The target was 3-deoxy-D-manno-octulosonate 8-phosphate phosphatase from Nitrospirota, or possibly one domain of it.

Target sequence: MRSTSLSDKAKKIEFLLLDVDGILTDGKIFIDSYGNELKTFHIHDGHGIYLIKKAGIDVGIISGRSSRSVEHRAKELNITEVYQGITDKVSAYKQIKGKYNLSDECVAFMGDDLIDLPLLGLVGFSATAADAVSEVKEAVDMVTEKPGGGGAVRELIDFILKAKG

The starting design was an 83-residue minibinder: MEIKKEVFADNPLDILEAIRKFRERFPEINFDISIIALEGDDGEIIFKVFVDPEEDEEVSDEIFEEMRSYLESLLEEVERKYQ

Predicted structure:
Amino acid sequence: MRSTSLSDKAKKIEFLLLDVDGILTDGKIFIDSYGNELKTFHIHDGHGIYLIKKAGIDVGIISGRSSRSVEHRAKELNITEVYQGITDKVSAYKQIKGKYNLSDECVAFMGDDLIDLPLLGLVGFSATAADAVSEVKEAVDMVTEKPGGGGAVRELIDFILKAKG
Amino acid sequence: MEIKKEVFADNPLDILEAIRKFRERFPEINFDISIIALEGDDGEIIFKVFVDPEEDEEVSDEIFEEMRSYLESLLEEVERKYQ
């Protein structure tokens, strides 16, 4: 039995799901004594999201944490499917699939830690960043050369868009 | 409702000091502050500061403008430090 090539999987993608901490950000969270939170994003990831949405591929966020910084960032990027505070990412994924009438093979997910493994195992195209935990890197279709918050999402997006021609 | 200001800086502690001064100016108003650092190609970092009054907080247009103006002045002062 032949394996489907990574490029062939990427050609089928109609929806991109992204974790936040360690994927869109570098995974560091600065919290002061008042609870003010700072998250570091990368400008190229934001532009990549704009480009993939222009190509007709929807983007969503699934995060185990709840953060107002993420709400503001998602609004800036016109991402309307935002699921925060999620302990069961597979359940949220099933809701999105139903809403958009998607099969698993049409969905890409980028996550970086053990909590992401159930969802990474279900999607048609699984990816992670260079600095993810080794268990995740061993389990996914693609590991980017760039780290989370350092352009990893842009790298994935560029790969998907190149595969689609 | 949100107040948003962008500023170039190298040290997030300068941003947090500005936020401390902002909270001291408006101690009677409950709000959340969120900070996004956006890193680009050249190693430059843009800090975006968002101030969101809590849901049940009444903020007149007058007070909102005072908050916006003061936040802007604080962050402009931070940015001048890097010139």

The site comprised the target's strand-and-loop stretch from Phe30 to His42, the helical residues Ile43, His44, Arg68, Ser69, His72, Arg73 and Glu76, and Gly149 in a loop. All structures here were modelled, and every verdict on binding is a prediction drawn from those models, with nothing measured. Each step altered the parent, meaning the best design so far. Replaced residues always belong to the binder, and the partners they touch belong to the target.

The first step combined E2A, I36V and G40L. Glu2, in a loop, had hydrogen-bonded to His72 and paired with Lys75. On the binder's second strand, Ile36 had rested against Phe41, Ser69 and Arg73, while Gly40 only grazed His42 and Ile43. Predicted binding was improved, and this design became the parent. Ala2 had no lasting partner and Val36 no longer reached Arg73, but Leu40 settled against Ile43. That nonpolar contact may have outweighed the losses.

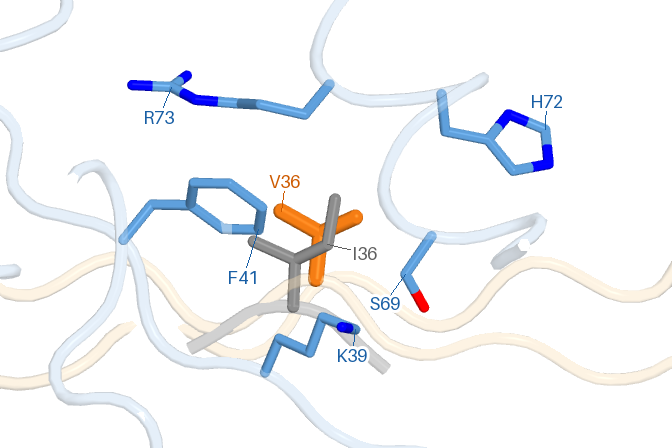
I36V is shown near the target's Phe41, Ser69 and Arg73, with the old side chain gray, the new one orange and target residues blue. Here and below, any dashes link polar atoms that lie close in one sampled model; only those that persist from model to model count as bonds in the text.

Next came R23Q, A37D and E39V. Arg23, on the first helix, had touched Tyr34 and hydrogen-bonded to Asn36. The backbone of Ala37 had bonded to Lys39 and Phe41, and that of Glu39 to Phe41 and Ile43, as neighboring strands do in a sheet. The set was predicted to impair binding severely and was discarded. No reliable bound arrangement emerged, so any explanation is tentative, but burying a charge at position 37 could have disrupted the strand pairing.

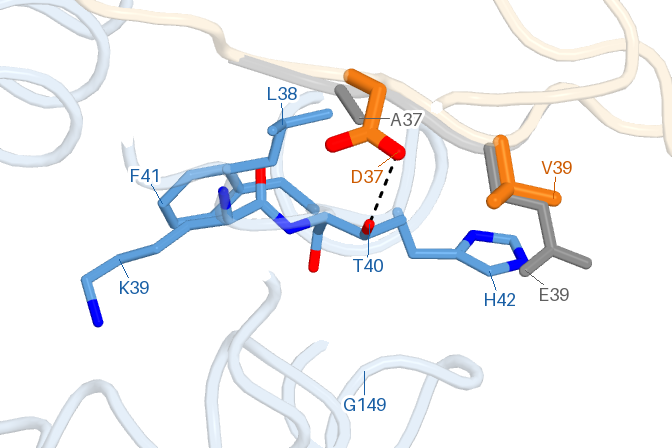
A37D and E39V are shown with the target's Leu38 through His42.

R20D and E39I followed. Helical Arg20 had only brushed Tyr34, and Glu39 had lain against His42 while making its backbone bonds. This variant was a better predicted binder and took over as parent. Ile39 kept those interactions and added Thr40, whereas Asp20 sat close to the like-charged target Asp32. The likelier benefit came from isoleucine, whose branched, nonpolar side chain suits a strand.

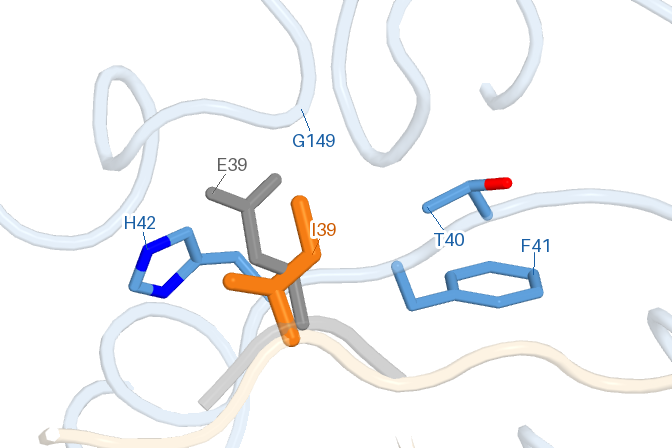
E39I is shown beside the target's Thr40, Phe41 and His42.

The fourth step paired R23K with D52E. Arg23 still engaged Tyr34 and Asn36, and Asp52, on the third strand, had formed a salt bridge with Arg68 and a hydrogen bond with His72. The predicted effect was negative, so the parent stayed. Lys23 retained only Tyr34, and Glu52 found no steady partner. Both replacements preserved charge, suggesting that these polar contacts also depended on length and shape.

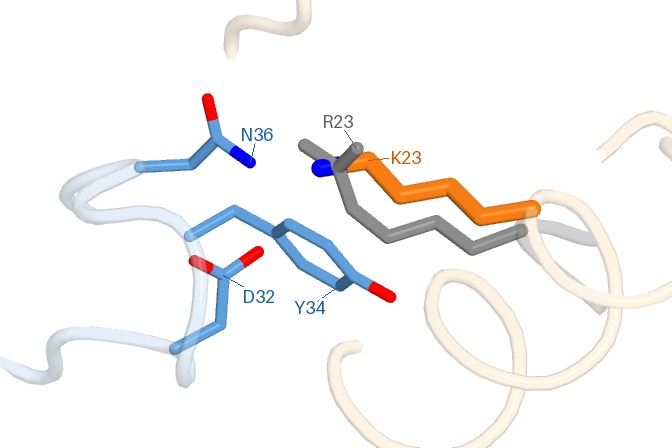
R23K is shown with the target's Asp32, Tyr34 and Asn36.

A2H and L38W were then tried together. Ala2 had no regular partner, while the binder's Leu38, on the second strand, nestled against Phe41, His42 and Ile43. The pair was computed to be highly unfavorable and was dropped. The complex could not be modelled with confidence. Tryptophan may have been too bulky for the space that leucine filled.

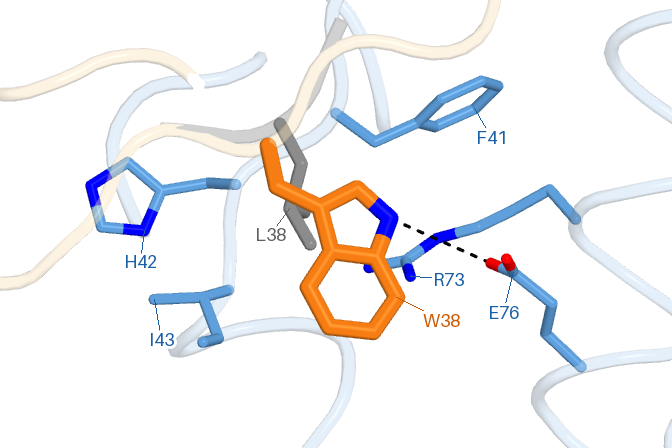
L38W is shown among the target's Phe41, His42, Ile43, Arg73 and Glu76.

The sixth step introduced A2F, I35A and L40K. Ala2 was still free, and Leu40 now touched Ile43 only lightly. Ile35 had contacted the target's Leu38, with backbone bonds to Glu37, Lys39 and Ser69. Predicted binding was sharply reduced, and none of these was kept. Phe2 reached His72 and Lys40 lay against Ile43, but Ala35 lost the bonds to Glu37 and Lys39. Alanine favors strands less than isoleucine does, which may have loosened the pairing.

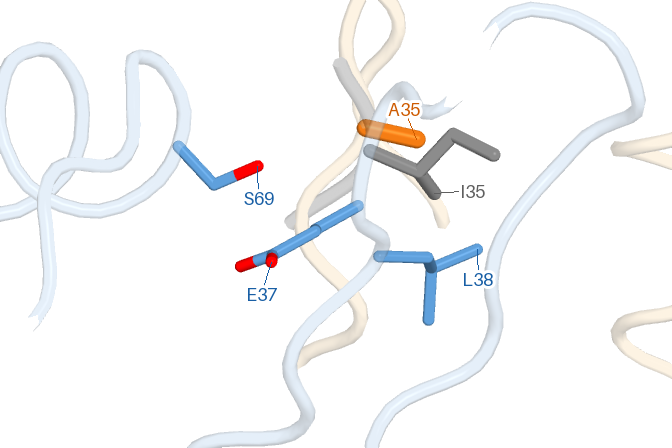
I35A is shown with the target's Glu37, Leu38 and Ser69.

R23H was next combined with S34A. Arg23 had its contacts with Tyr34 and Asn36, and Ser34, on the second strand, adjoined Arg68 and Ser69. The combination was predicted to improve binding and became the parent. His23 and Ala34 kept the same partners, so their own contacts did not explain the gain. Elsewhere, the binder's Leu16 met the target's Asp32 and Asp20 hydrogen-bonded to Ser33, hinting at a better-seated helix.

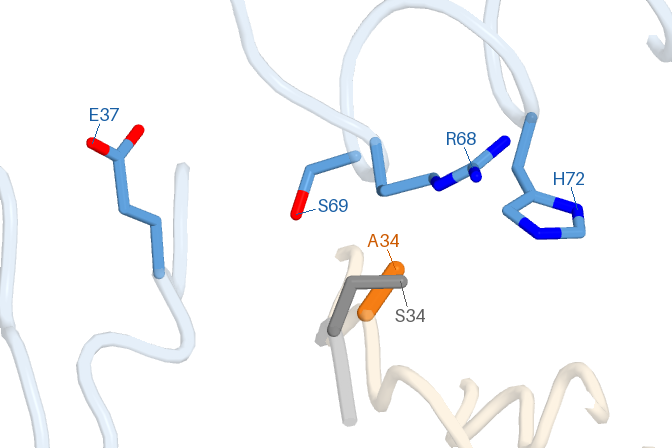
S34A is shown near the target's Arg68, Ser69 and His72.

In the eighth step, A37Y accompanied D41M. Ala37 had sat against Thr40 within the paired strand, and Asp41, in the following loop, had hydrogen-bonded to His44. The result was a far poorer predicted binder and was set aside. It yielded no trustworthy model of the complex. A tyrosine ring may have crowded the strands apart, and methionine could hardly reproduce aspartate's hydrogen bonding.

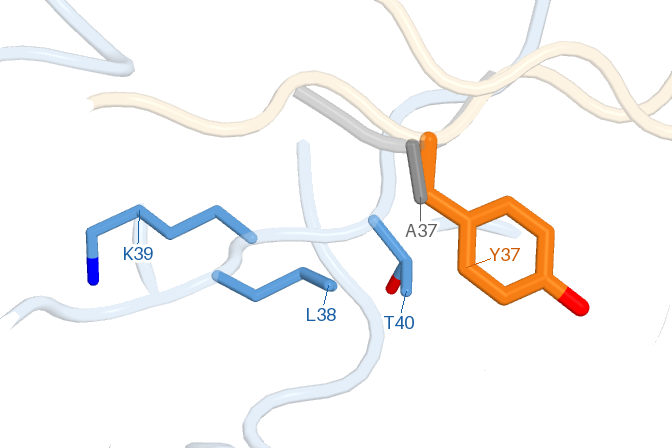
A37Y is shown beside the target's Leu38, Lys39 and Thr40.

D32S and K48L each removed a charge. The binder's Asp32, on the second strand, had formed a salt bridge with Arg68. Lys48, on the third, had formed one with Glu76 while lying near the like-charged Arg73. Predicted binding was reduced, leaving the parent in place. Ser32 still hydrogen-bonded to Arg68, but Leu48 scarcely reached Glu76, and the binder's Leu38 lost His42 and Ile43. These losses probably outweighed any relief from repulsion.

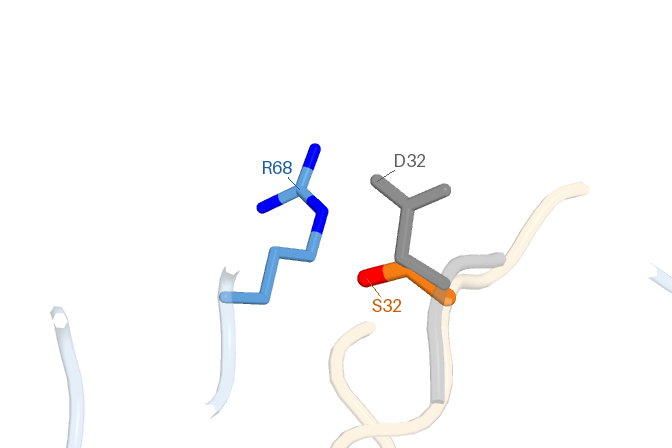
D32S is shown with the target's Arg68.

The tenth step made K4A and I33R. Lys4, on the first strand, had paired with Glu76, and Ile33, on the second, had touched Asn36 and bonded to it through the backbone. This was computed to be unfavorable and was not retained. Arg33 gained a salt bridge to the target's Asp32 and contact with Tyr34, but its backbone bond disappeared, as did the bond from His23 to Asn36. Ala4 had no stable partner. The new charge pair apparently did not repay those losses.

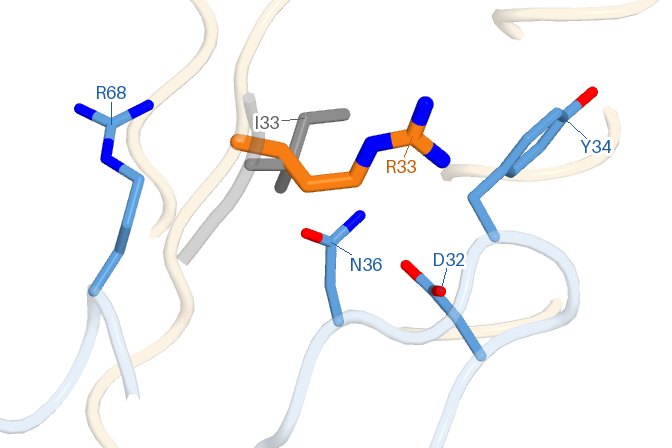
I33R is shown with the target's Asp32, Tyr34, Asn36 and Arg68.

I19T was then paired with V36I, which restored the starting residue. Helical Ile19 had only skimmed the target's Asp32 and Asn36, and Val36 had contacted Phe41 and Ser69. The predicted effect was strongly positive, making this the parent. Thr19 hydrogen-bonded to Asp32, Ile36 extended to His72 and Arg73, and the binder's helix gained contacts with Ile31, Ser33 and Tyr34. A hydroxyl facing a carboxylate and fuller packing could both have helped, though neither replacement was tested alone.

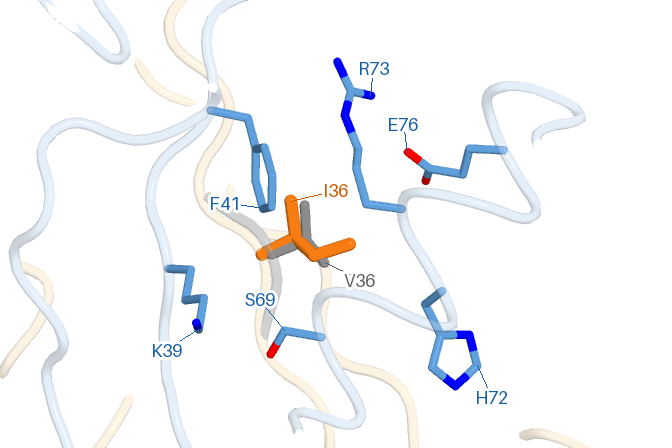
V36I is shown among the target's Phe41, Ser69, His72 and Arg73.

The twelfth step brought E24V and I39V. Helical Glu24 had been marginally in touch with Tyr34, while Ile39 lay against Thr40 and His42. Predicted binding was essentially unchanged, and the parent was retained. Val24 remained peripheral. Val39 lost Thr40 but kept His42 and the backbone bonds, suggesting that either branched residue could serve and that E39V was probably not the main problem in the second step.

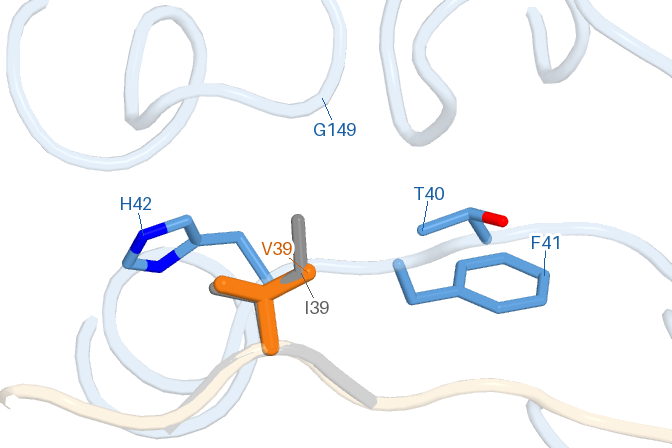
I39V is shown beside the target's Thr40, Phe41 and His42.

D20E and L40F each enlarged a side chain. Asp20 had hydrogen-bonded to Ser33 and touched Tyr34, close to the target's Asp32, while Leu40 rested on Ile43. They were predicted to impair binding and were rejected. Both new residues kept those partners, but Glu20 now pressed against the like-charged Asp32, and the binder's Leu16 lost the target's Ile31 and Leu38. The longer acid may have nudged the helix out of place.

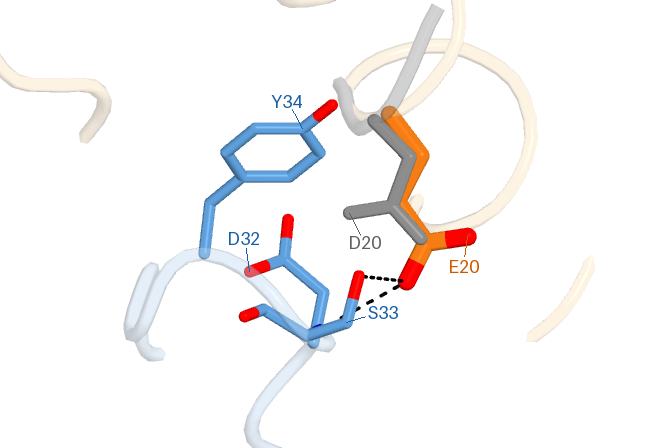
D20E is shown with the target's Asp32, Ser33 and Tyr34.

P12Q and L38M came next. Pro12, on the first helix, had contacted the target's Phe30 and Leu38, and the binder's Leu38 had met Phe41, His42 and Ile43. This design was a much poorer predicted binder and was not carried forward. All those contacts survived, and Met38 even added Arg73, so the contacts left the decline unexplained. Polar glutamine on a nonpolar patch, or methionine's flexibility, might have been costly.

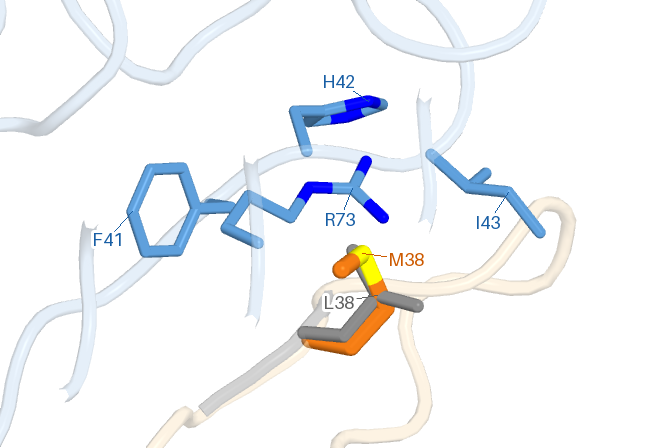
L38M is shown among the target's Phe41, His42, Ile43 and Arg73.

The fifteenth step tested H23Y with I33R. His23 had touched Tyr34, and both it and the backbone of Ile33 had hydrogen-bonded to Asn36. Predicted binding was greatly reduced, so the parent stood. Tyr23 and Arg33 both contacted Tyr34, but neither bonded to Asn36, and Thr19 lost its bond to the target's Asp32. As in the tenth step, larger side chains here seemed to disturb the polar network.

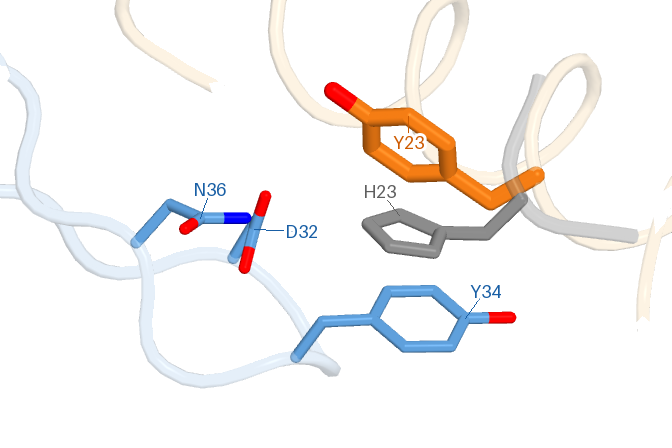
H23Y is shown with the target's Asp32, Tyr34 and Asn36.

A34D and I35V altered neighbors on the second strand. Ala34 had lain against Arg68 and His72, while Ile35 touched the target's Leu38 and made backbone bonds to Lys39 and Ser69. The predicted effect was negative, and the pair was discarded. Asp34 formed a salt bridge with Arg68, but Val35 bonded to Glu37 in place of Lys39. The binder's Ile33 also switched its backbone bond from Asn36 to Arg68, and Asp52 lost its bond to His72. The strand may have shifted at a cost the salt bridge could not cover.

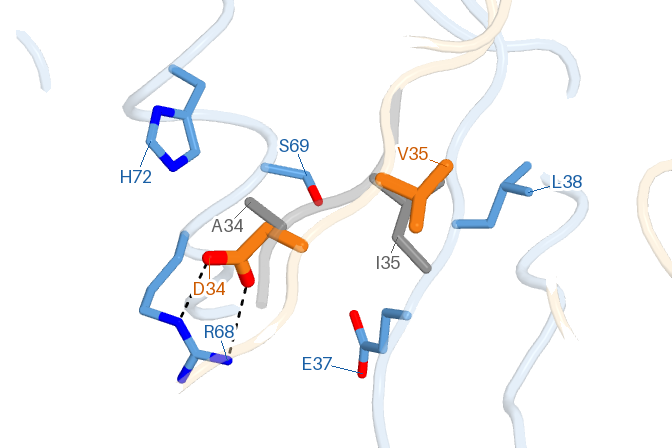
I35V and A34D are shown with the target's Glu37, Leu38, Arg68, Ser69 and His72.

The best design overall came from the eleventh step. It carried E2A, I19T, R20D, R23H, S34A, E39I and G40L, and was a far better predicted binder than the start, with a confidently modelled interface.

Final sequence: MAIKKEVFADNPLDILEATDKFHERFPEINFDIAIIALILDDGEIIFKVFVDPEEDEEVSDEIFEEMRSYLESLLEEVERKYQ

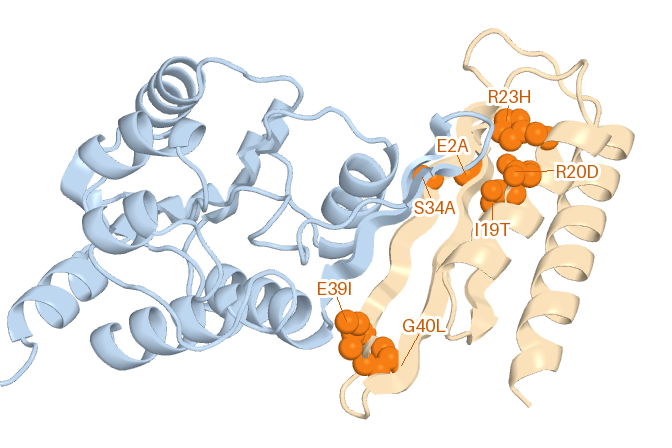
The final complex is shown with the target pale blue, the binder pale orange and side chains that differ from the start as orange spheres.

For this target, the predictions favored a binder strand paired with the backbone at Lys39, Phe41 and Ile43. That strand did best with small alanines at 34 and 37, isoleucines at 33, 35 and 36, leucines at 38 and 40, and isoleucine or valine at 39. On the binder's helix, Pro12 and Leu16 covered the target's nonpolar Phe30 and Leu38, while the compact, polar Thr19, Asp20 and His23 bonded to its Asp32, Ser33 and Asn36. Around the edge, the favored designs kept the binder's Asp32 near Arg68, Asp41 near His44, Lys48 near Glu76 and Asp52 near His72.

The predictions argued against charge or bulk at 37, tryptophan or methionine at 38, arginine at 33 and alanine at 35, although each was tested only alongside other replacements. More broadly, they favored preserving backbone pairing and established hydrogen bonds over adding a salt bridge at their expense.